# Replacements in an antibody Fv against pyruvate kinase

The target is pyruvate kinase from Bacillota, possibly a single domain of it.

Target sequence: MKGIIDRFEENIAVVELENREKIDISRQLLPLEACEGDVVYEENGVFYIDQEETKKNKEDINKLMDNLWE

Starting Fv, numbered sequentially along each chain: VH: QVQLQQSGPRLVRPSQTLSLTCAISGDSVSNPRLEWSWIRQSPSRGLEWLGRTYLFYRWYNDYAVSVKSRITVNPDTSRNQFTLQLNSVTPEDTALYYCARSPSLIGRVDPEDGYYWGQGTLVTVSS VL: QSALTQPASVSGSPGQSITISCTGTSSDDRYMDGVNWYQQHPDKAPKVLLYEVSKRPSGVSSRFSGSKSGNTASLTISGLQAEDQADYHCSSLASPTIFVFGGGTKLTVL

A model of the two together, with the target as the first chain:
Amino acid sequence: MKGIIDRFEENIAVVELENREKIDISRQLLPLEACEGDVVYEENGVFYIDQEETKKNKEDINKLMDNLWE
Amino acid sequence: QVQLQQSGPRLVRPSQTLSLTCAISGDSVSNPRLEWSWIRQSPSRGLEWLGRTYLFYRWYNDYAVSVKSRITVNPDTSRNQFTLQLNSVTPEDTALYYCARSPSLIGRVDPEDGYYWGQGTLVTVSS
Amino acid sequence: QSALTQPASVSGSPGQSITISCTGTSSDDRYMDGVNWYQQHPDKAPKVLLYEVSKRPSGVSSRFSGSKSGNTASLTISGLQAEDQADYHCSSLASPTIFVFGGGTKLTVL
């Protein structure tokens, strides 16, 4: 299971899954350093940050913003 | 109304497998908003969480470290129940065993009505 | 965290307020944000009183309240009544996948 952290609400993280569904995940299950926009994946009930895909997503957004400014 | 009906033997011999069943009415073991747990209680150790099962994208299991090598918790969707199997029991496994329902930590909703405990089954492990 | 510490016993008189503590051992106090409290009368299954530190299920008296500071959660019972005499347990995550219970506290109403 893989998704992107959409937002935090108190003790809940709202995560958008690959199928576009959003689920609530207890913040206690996420890495302490997790932030909005991070790509997370689950293995055996434990969540991890996909650092490579998170970085790539941020780079792709920055490229789009640069092109809009021309 | 939700009810958890426990069944299983009350006397088990050392080295055998302890097997208990928790039948669910008023809800579904496959409800993705809920988790299904076994907990036991003894005078010497108090309440001990043993493990859980829940359905998210697949069936998941988590077990307490102290019993992880001997425990299995299985859902049975056709009978709407879940079971505990604890292998290689010793007299130290003598306890009052509870099944319980709780809100899921993954895909959860407001947990206000999510908590329910069975009435318990006293299991004695002796020769 | 690997253990939750509760006092073994607490006592109070009718009408008083009492507090029961539940202290974790982890340097990361986020697991205490999920603390639940349970009331257990003799020969009965535990019943949840509070969840997520301070949230009260429908049907639980507002005399029961909860709070947390760092690694210590507290259950406060105000206006103590005879029927409050019971065992009280706390629980929390010990890791992302493992739950633990405290040792329990016996409340005696004098």

All structures and binding effects described here are computed, not measured.

## Heavy-chain CDR-H2 and CDR-H3

The first design changes heavy-chain Tyr57 to Met, and the model suggests that this leaves affinity about where it was. The tyrosine, in CDR-H2, lies against target Met1 and Leu17, whereas methionine keeps only Met1. A flexible nonpolar side chain seems an adequate substitute for the ring, but brings no gain, so the starting Fv remains the template.

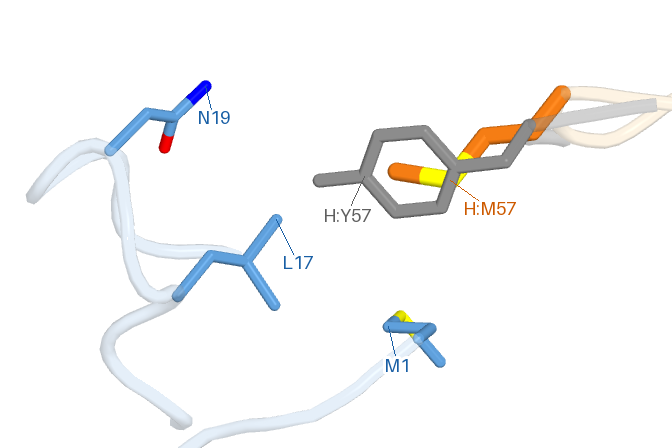
Heavy-chain Tyr57 to Met, with the old side chain in gray, the new one in orange, and target Met1, Leu17 and Asn19 in blue. Each close-up shows one of several predicted models, with close polar atoms joined by dashes; a bond that most other predictions lack is treated as absent in the text.

Taken together, heavy-chain Tyr54 to Thr and Arg108 to Trp are predicted to disfavor binding. In the template, Tyr54 grazes target Gly45, and Arg108 in CDR-H3 rests against target Asp24. The variant cannot be placed reliably on the target, so no new contacts explain the loss, and neither replacement is kept.

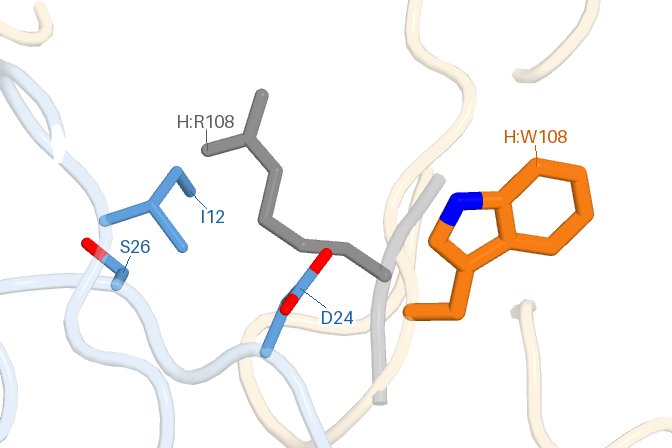
Heavy-chain Arg108 to Trp, beside target Ile12, Asp24 and Ser26.

With heavy-chain Tyr60 to Glu and Arg108 to Tyr, interaction with the target is expected to be strongly disfavored. Tyr60 hydrogen-bonds to target Glu42 and covers Glu42, Asn44 and Gly45. The new binding geometry is uncertain, but charge is a plausible cause: the pair introduces a carboxylate near target Glu42 and removes a positive charge near target Asp24.

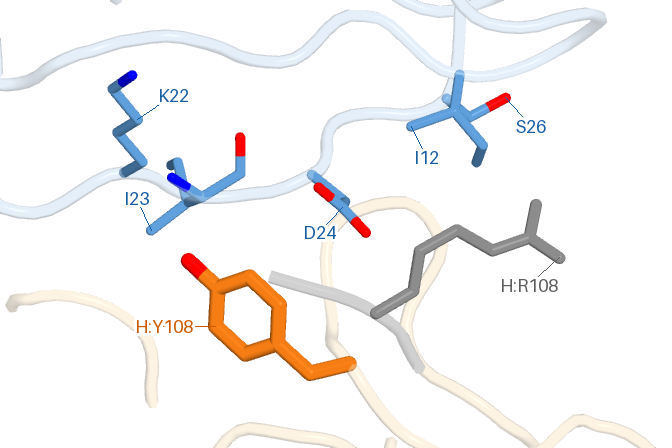
Heavy-chain Arg108 to Tyr, superimposed on the template pose near target Ile23, Asp24 and Ser26.

## CDR-H3 and the light-chain loops

In terms of predicted binding, heavy-chain Ile106 to Leu with light-chain Gly34 to Ala is a large step backward from the template. Ile106 sits on a hydrophobic patch formed by target Leu29 and Phe47, while Gly34 just reaches target Gln28. No dependable complex emerges. Leucine preserves hydrophobicity, so its different branching or the added methyl group of alanine may spoil a close fit.

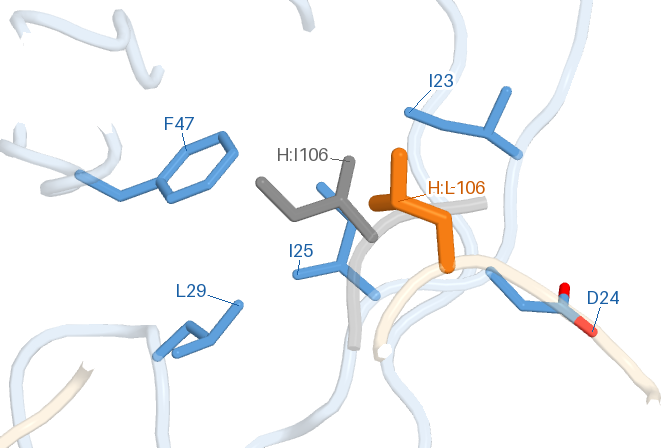
Heavy-chain Ile106 to Leu, superimposed on the template pose near target Ile25, Leu29 and Phe47.

The design bearing heavy-chain Gly107 to Asn and light-chain Pro96 to Val is predicted to engage the target far less tightly than the template does. Gly107 makes a main-chain hydrogen bond with the backbone of target Asp24, and Pro96 brushes target Leu29. The variant has no well-defined placement. Glycine and proline both have unusual backbone preferences, so replacing either could reshape its loop.

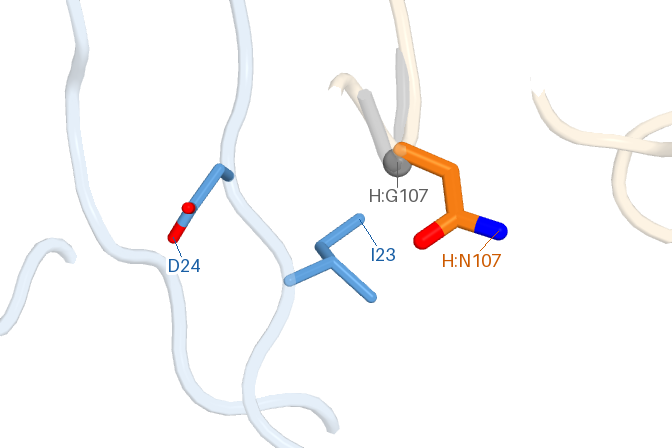
Heavy-chain Gly107 to Asn, beside target Ile23 and Asp24.

For the modelled complex, heavy-chain Pro111 to Gly is an affinity-enhancing change. Neither residue makes a lasting contact with the target, so the contacts do not explain the gain. One possibility is that a freer backbone lets CDR-H3 settle more comfortably. This design becomes the template.

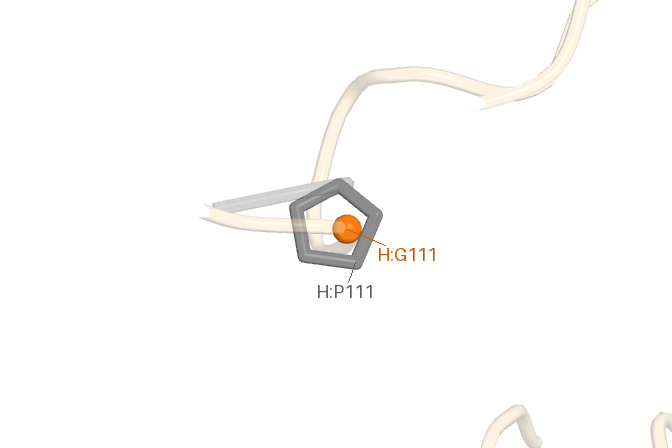
Heavy-chain Pro111 to Gly, with no target residue near enough to be drawn.

## Contacts around target Asn44, Gln28 and Asp24

The next design changes heavy-chain Arg58 to Lys and Tyr60 to His, and the model suggests higher affinity than before. The hydrogen bond from Arg58 to target Asn44 gives way to a glancing contact. His60 stays against Asn44 but lacks the tyrosine's contacts with target Glu42 and Gly45. Meanwhile, heavy-chain Phe56 and Tyr57 gain packing against Glu42, so the smaller side chains may let CDR-H2 reseat. Both replacements enter the template, their separate contributions unknown.

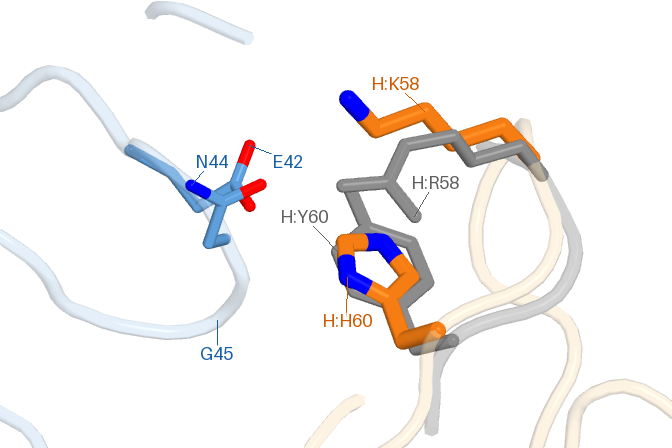
Heavy-chain Arg58 to Lys and Tyr60 to His, with target Glu42, Asn44 and Gly45.

As a pair, heavy-chain Leu105 to Met and light-chain Arg30 to Thr appear in the model to disfavor binding strongly. Met105 retains leucine's backbone hydrogen bond with target Ser26 and its packing against Ser26 and Leu29, and also reaches Gln28. Thr30 keeps a backbone hydrogen bond to target Gln28, but loses arginine's bond to the target Leu30 backbone and its contact with Leu32. These losses may dominate, despite a new hydrogen bond from light-chain Glu52 to target Asn11, although neither replacement is tested alone.

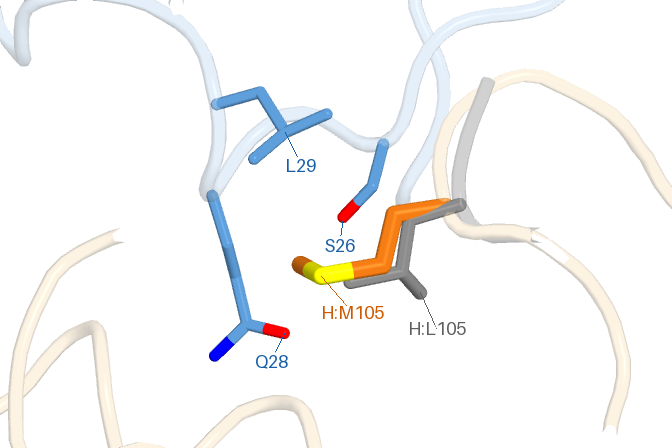
Heavy-chain Leu105 to Met, beside target Ser26, Gln28 and Leu29.

With heavy-chain Arg108 to Ile, interaction with the target is expected to be essentially unaffected. Arg108 forms a salt bridge with target Asp24 in this template, whereas isoleucine only skims that residue. The backbone hydrogen bond from light-chain Arg30 to target Gln28 also disappears. The salt bridge may contribute little overall, as is common when charges must shed water to pair. The template keeps Arg108.

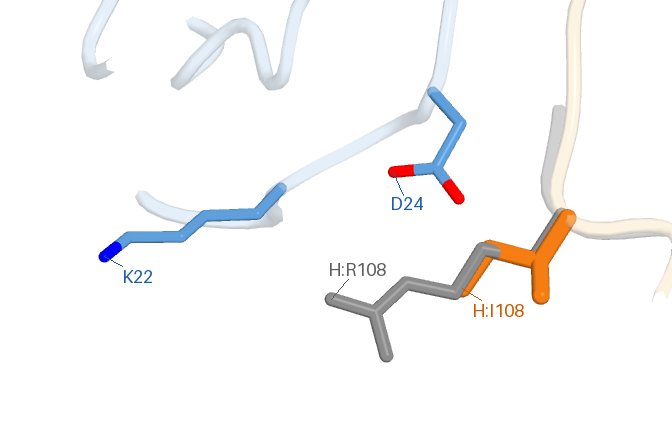
Heavy-chain Arg108 to Ile, beside target Lys22 and Asp24.

In terms of computed binding, light-chain Arg30 to Ser with Tyr31 to Ala is a major step backward. Ser30 makes only faint contact with target Gln28 and Leu32 and has none of arginine's hydrogen bonds. Ala31 preserves the backbone bond to Gln28 but loses the tyrosine's packing against it. Heavy-chain Ile106 gains contact with target Gly45, yet the short CDR-L1 side chains probably leave too much surface uncovered.

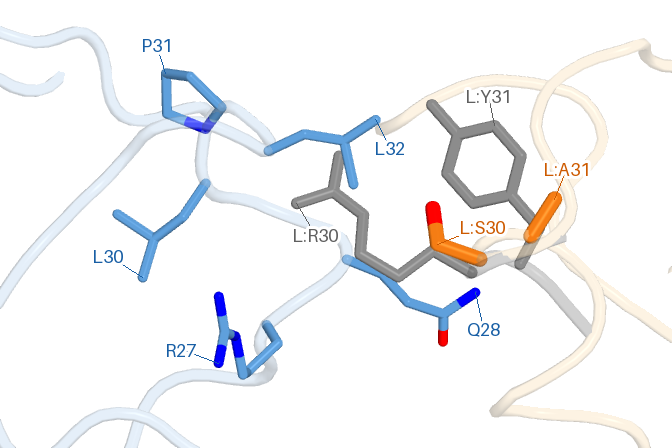
Light-chain Arg30 to Ser and Tyr31 to Ala, with target Gln28, Leu30 and Leu32.

The design bearing heavy-chain Lys58 to Glu and light-chain Leu93 to Tyr is predicted to hold the target much less tightly than the template does. Lys58 lies at the fringe of target Asn44, and Leu93 rests on target Gln28. Without a reliable model of this complex, the cause is conjecture: tyrosine may crowd Gln28, or glutamate may be unwelcome in a loop facing target Glu42.

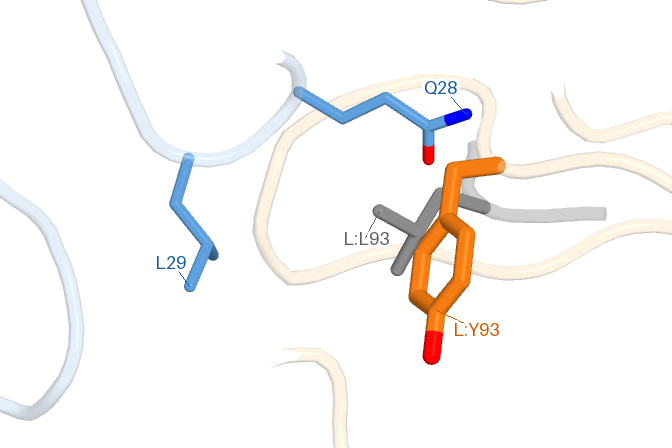
Light-chain Leu93 to Tyr, beside target Gln28 and Leu29.

## Aromatic residues near target Met1

For the modelled complex, heavy-chain Tyr57 to Ile with light-chain Tyr31 to Lys is an affinity-reducing change. Ile57 still meets target Met1 but loses the packing and hydrogen bond with target Glu42. Lys31 keeps its backbone bond to target Gln28 without packing against it, just as alanine does. Losing either ring could account for the decline.

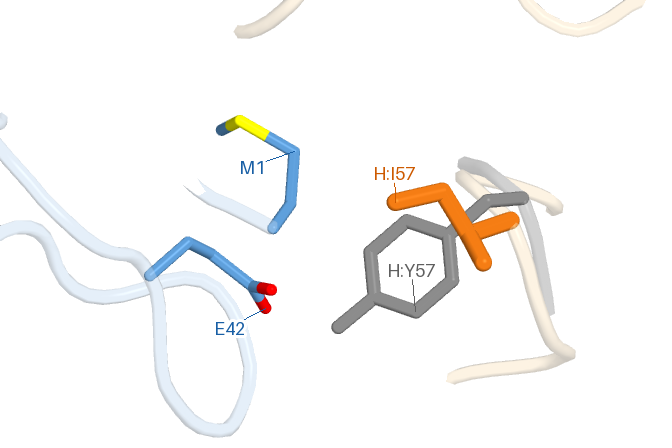
Heavy-chain Tyr57 to Ile, beside target Met1 and Glu42.

Taken together, heavy-chain Phe56 to Trp and Arg108 to Asn are computed to disfavor binding. Trp56 retains contact with target Met1, Ile23 and Glu42 and extends to Phe47, while Asn108 trades the salt bridge with target Asp24 for a marginal contact. Heavy-chain Lys58 gains a hydrogen bond to target Asn44, and light-chain Asp28 meets target Leu32. The contacts do not readily explain the result, since isoleucine gives up the same salt bridge without a predicted cost. The template is unchanged.

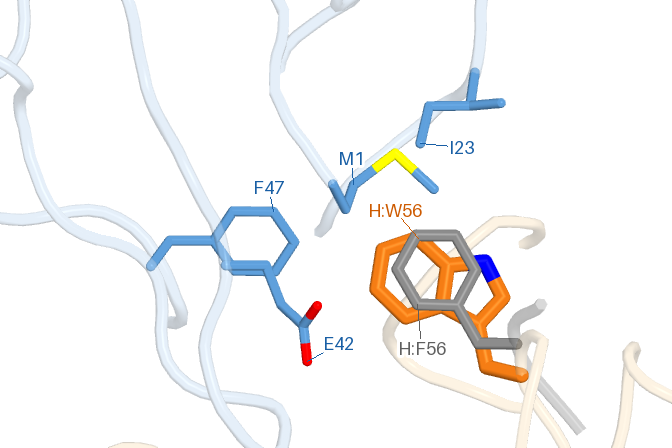
Heavy-chain Phe56 to Trp, with target Met1, Ile23, Glu42 and Phe47.

## CDR-H1 and the strand-facing part of CDR-H3

With heavy-chain Arg33 to His and Arg108 to Ile, interaction with the target is expected to be favored. In place of the salt bridge, Ile108 forms a backbone-to-backbone hydrogen bond with target Asp24 and lies along Asp24, Ile25 and Ser26. Heavy-chain Tyr57 leaves target Glu42 for Leu17, and light-chain Arg30 loses its backbone bond to target Gln28.

Heavy-chain position 33, in CDR-H1, has no persistent target contact with either side chain. Because Ile108 alone is predicted to be neutral on the same template, His33 presumably acts indirectly, by itself or in concert with isoleucine. Both replacements are carried forward.

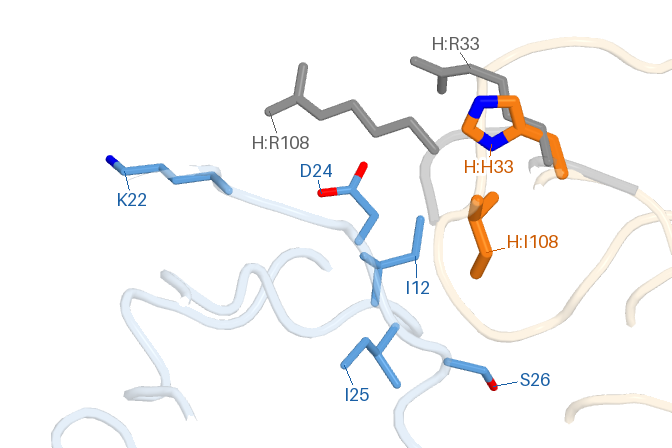
Heavy-chain Arg33 to His and Arg108 to Ile, with target Asp24, Ile25 and Ser26.

In terms of predicted binding, heavy-chain Leu105 to Asp falls far behind the template. Leucine pairs its backbone with target Ser26 and sets its side chain against Ser26 and Leu29. The aspartate variant finds no convincing position on the target, probably because burying a carboxylate against Leu29 is costly.

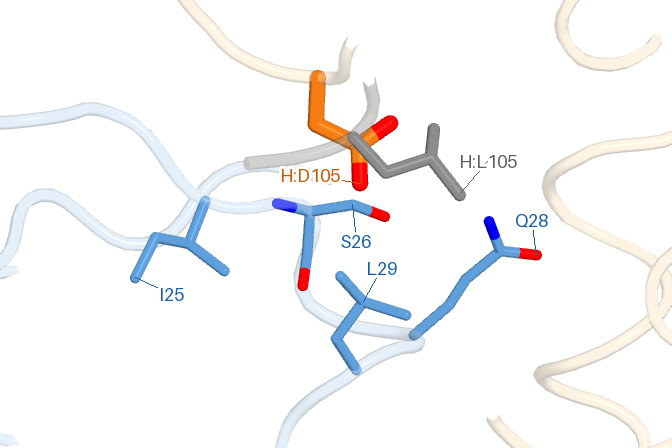
Heavy-chain Leu105 to Asp, superimposed on the template pose near target Ser26, Gln28 and Leu29.

The design bearing heavy-chain Leu105 to Asn and Ile106 to Phe is predicted to engage the target far less tightly than the template does. The original pair covers target Ser26, Leu29 and Phe47, and the variant's contacts cannot be assigned with confidence. A polar amide may suit this largely nonpolar patch poorly, and phenylalanine may be too bulky for it.

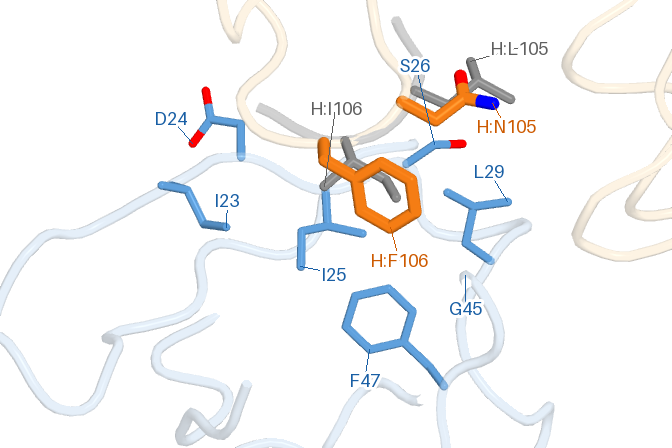
Heavy-chain Leu105 to Asn and Ile106 to Phe, with target Ser26, Leu29 and Phe47.

## The interface as a whole

The best design carries heavy-chain Arg33 to His, Arg58 to Lys, Tyr60 to His, Arg108 to Ile and Pro111 to Gly, with the light chain unchanged. Its predicted binding is far better than that of the starting Fv, and its interface is modelled with moderate confidence.

Final Fv: VH: QVQLQQSGPRLVRPSQTLSLTCAISGDSVSNPHLEWSWIRQSPSRGLEWLGRTYLFYKWHNDYAVSVKSRITVNPDTSRNQFTLQLNSVTPEDTALYYCARSPSLIGIVDGEDGYYWGQGTLVTVSS VL: QSALTQPASVSGSPGQSITISCTGTSSDDRYMDGVNWYQQHPDKAPKVLLYEVSKRPSGVSSRFSGSKSGNTASLTISGLQAEDQADYHCSSLASPTIFVFGGGTKLTVL

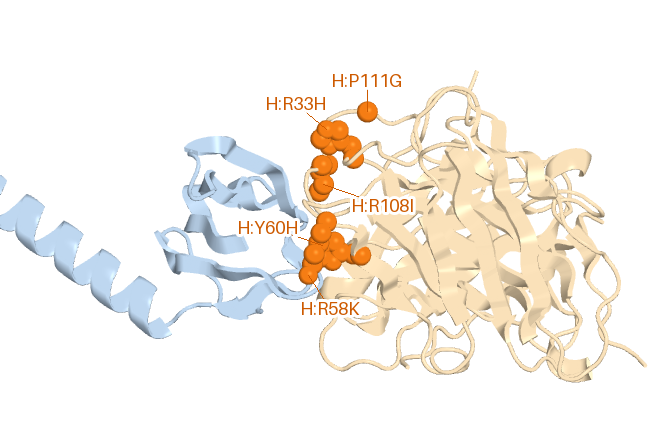
The final complex, with the target in pale blue, the binder in pale orange, and side chains that differ from the start as orange spheres.

The predictions favor a CDR-H3 that pairs its backbone with target Asp24 and Ser26. Heavy-chain Leu105 and Ile106 supply aliphatic cover for target Leu29 and Phe47, Gly107 is best retained, and Ile108 is favored when accompanied by His33. Glycine at heavy-chain position 111 helps without steady contact.

In CDR-H2, they favor heavy-chain Phe56 against target Met1, Ile23 and Glu42, and the Lys58 and His60 pair near target Asn44. Heavy-chain Tyr57 covers target Met1 and Leu17 and hydrogen-bonds to Glu21, although methionine is tolerated there in the starting Fv.

Light-chain position 30 appears to need arginine's reach to target Leu30 and Leu32. Light-chain Tyr31, Gly34 and Leu93 surround target Gln28, and light-chain Pro96 meets target Val46.

The clearest replacement to avoid is aspartate at heavy-chain position 105. On the weaker evidence of paired replacements, the predictions also argue against acidic residues at heavy-chain positions 58 and 60, reshaping heavy-chain Ile106, aromatic rings at heavy-chain position 108, shortening light-chain Arg30 and Tyr31, and enlarging light-chain Leu93.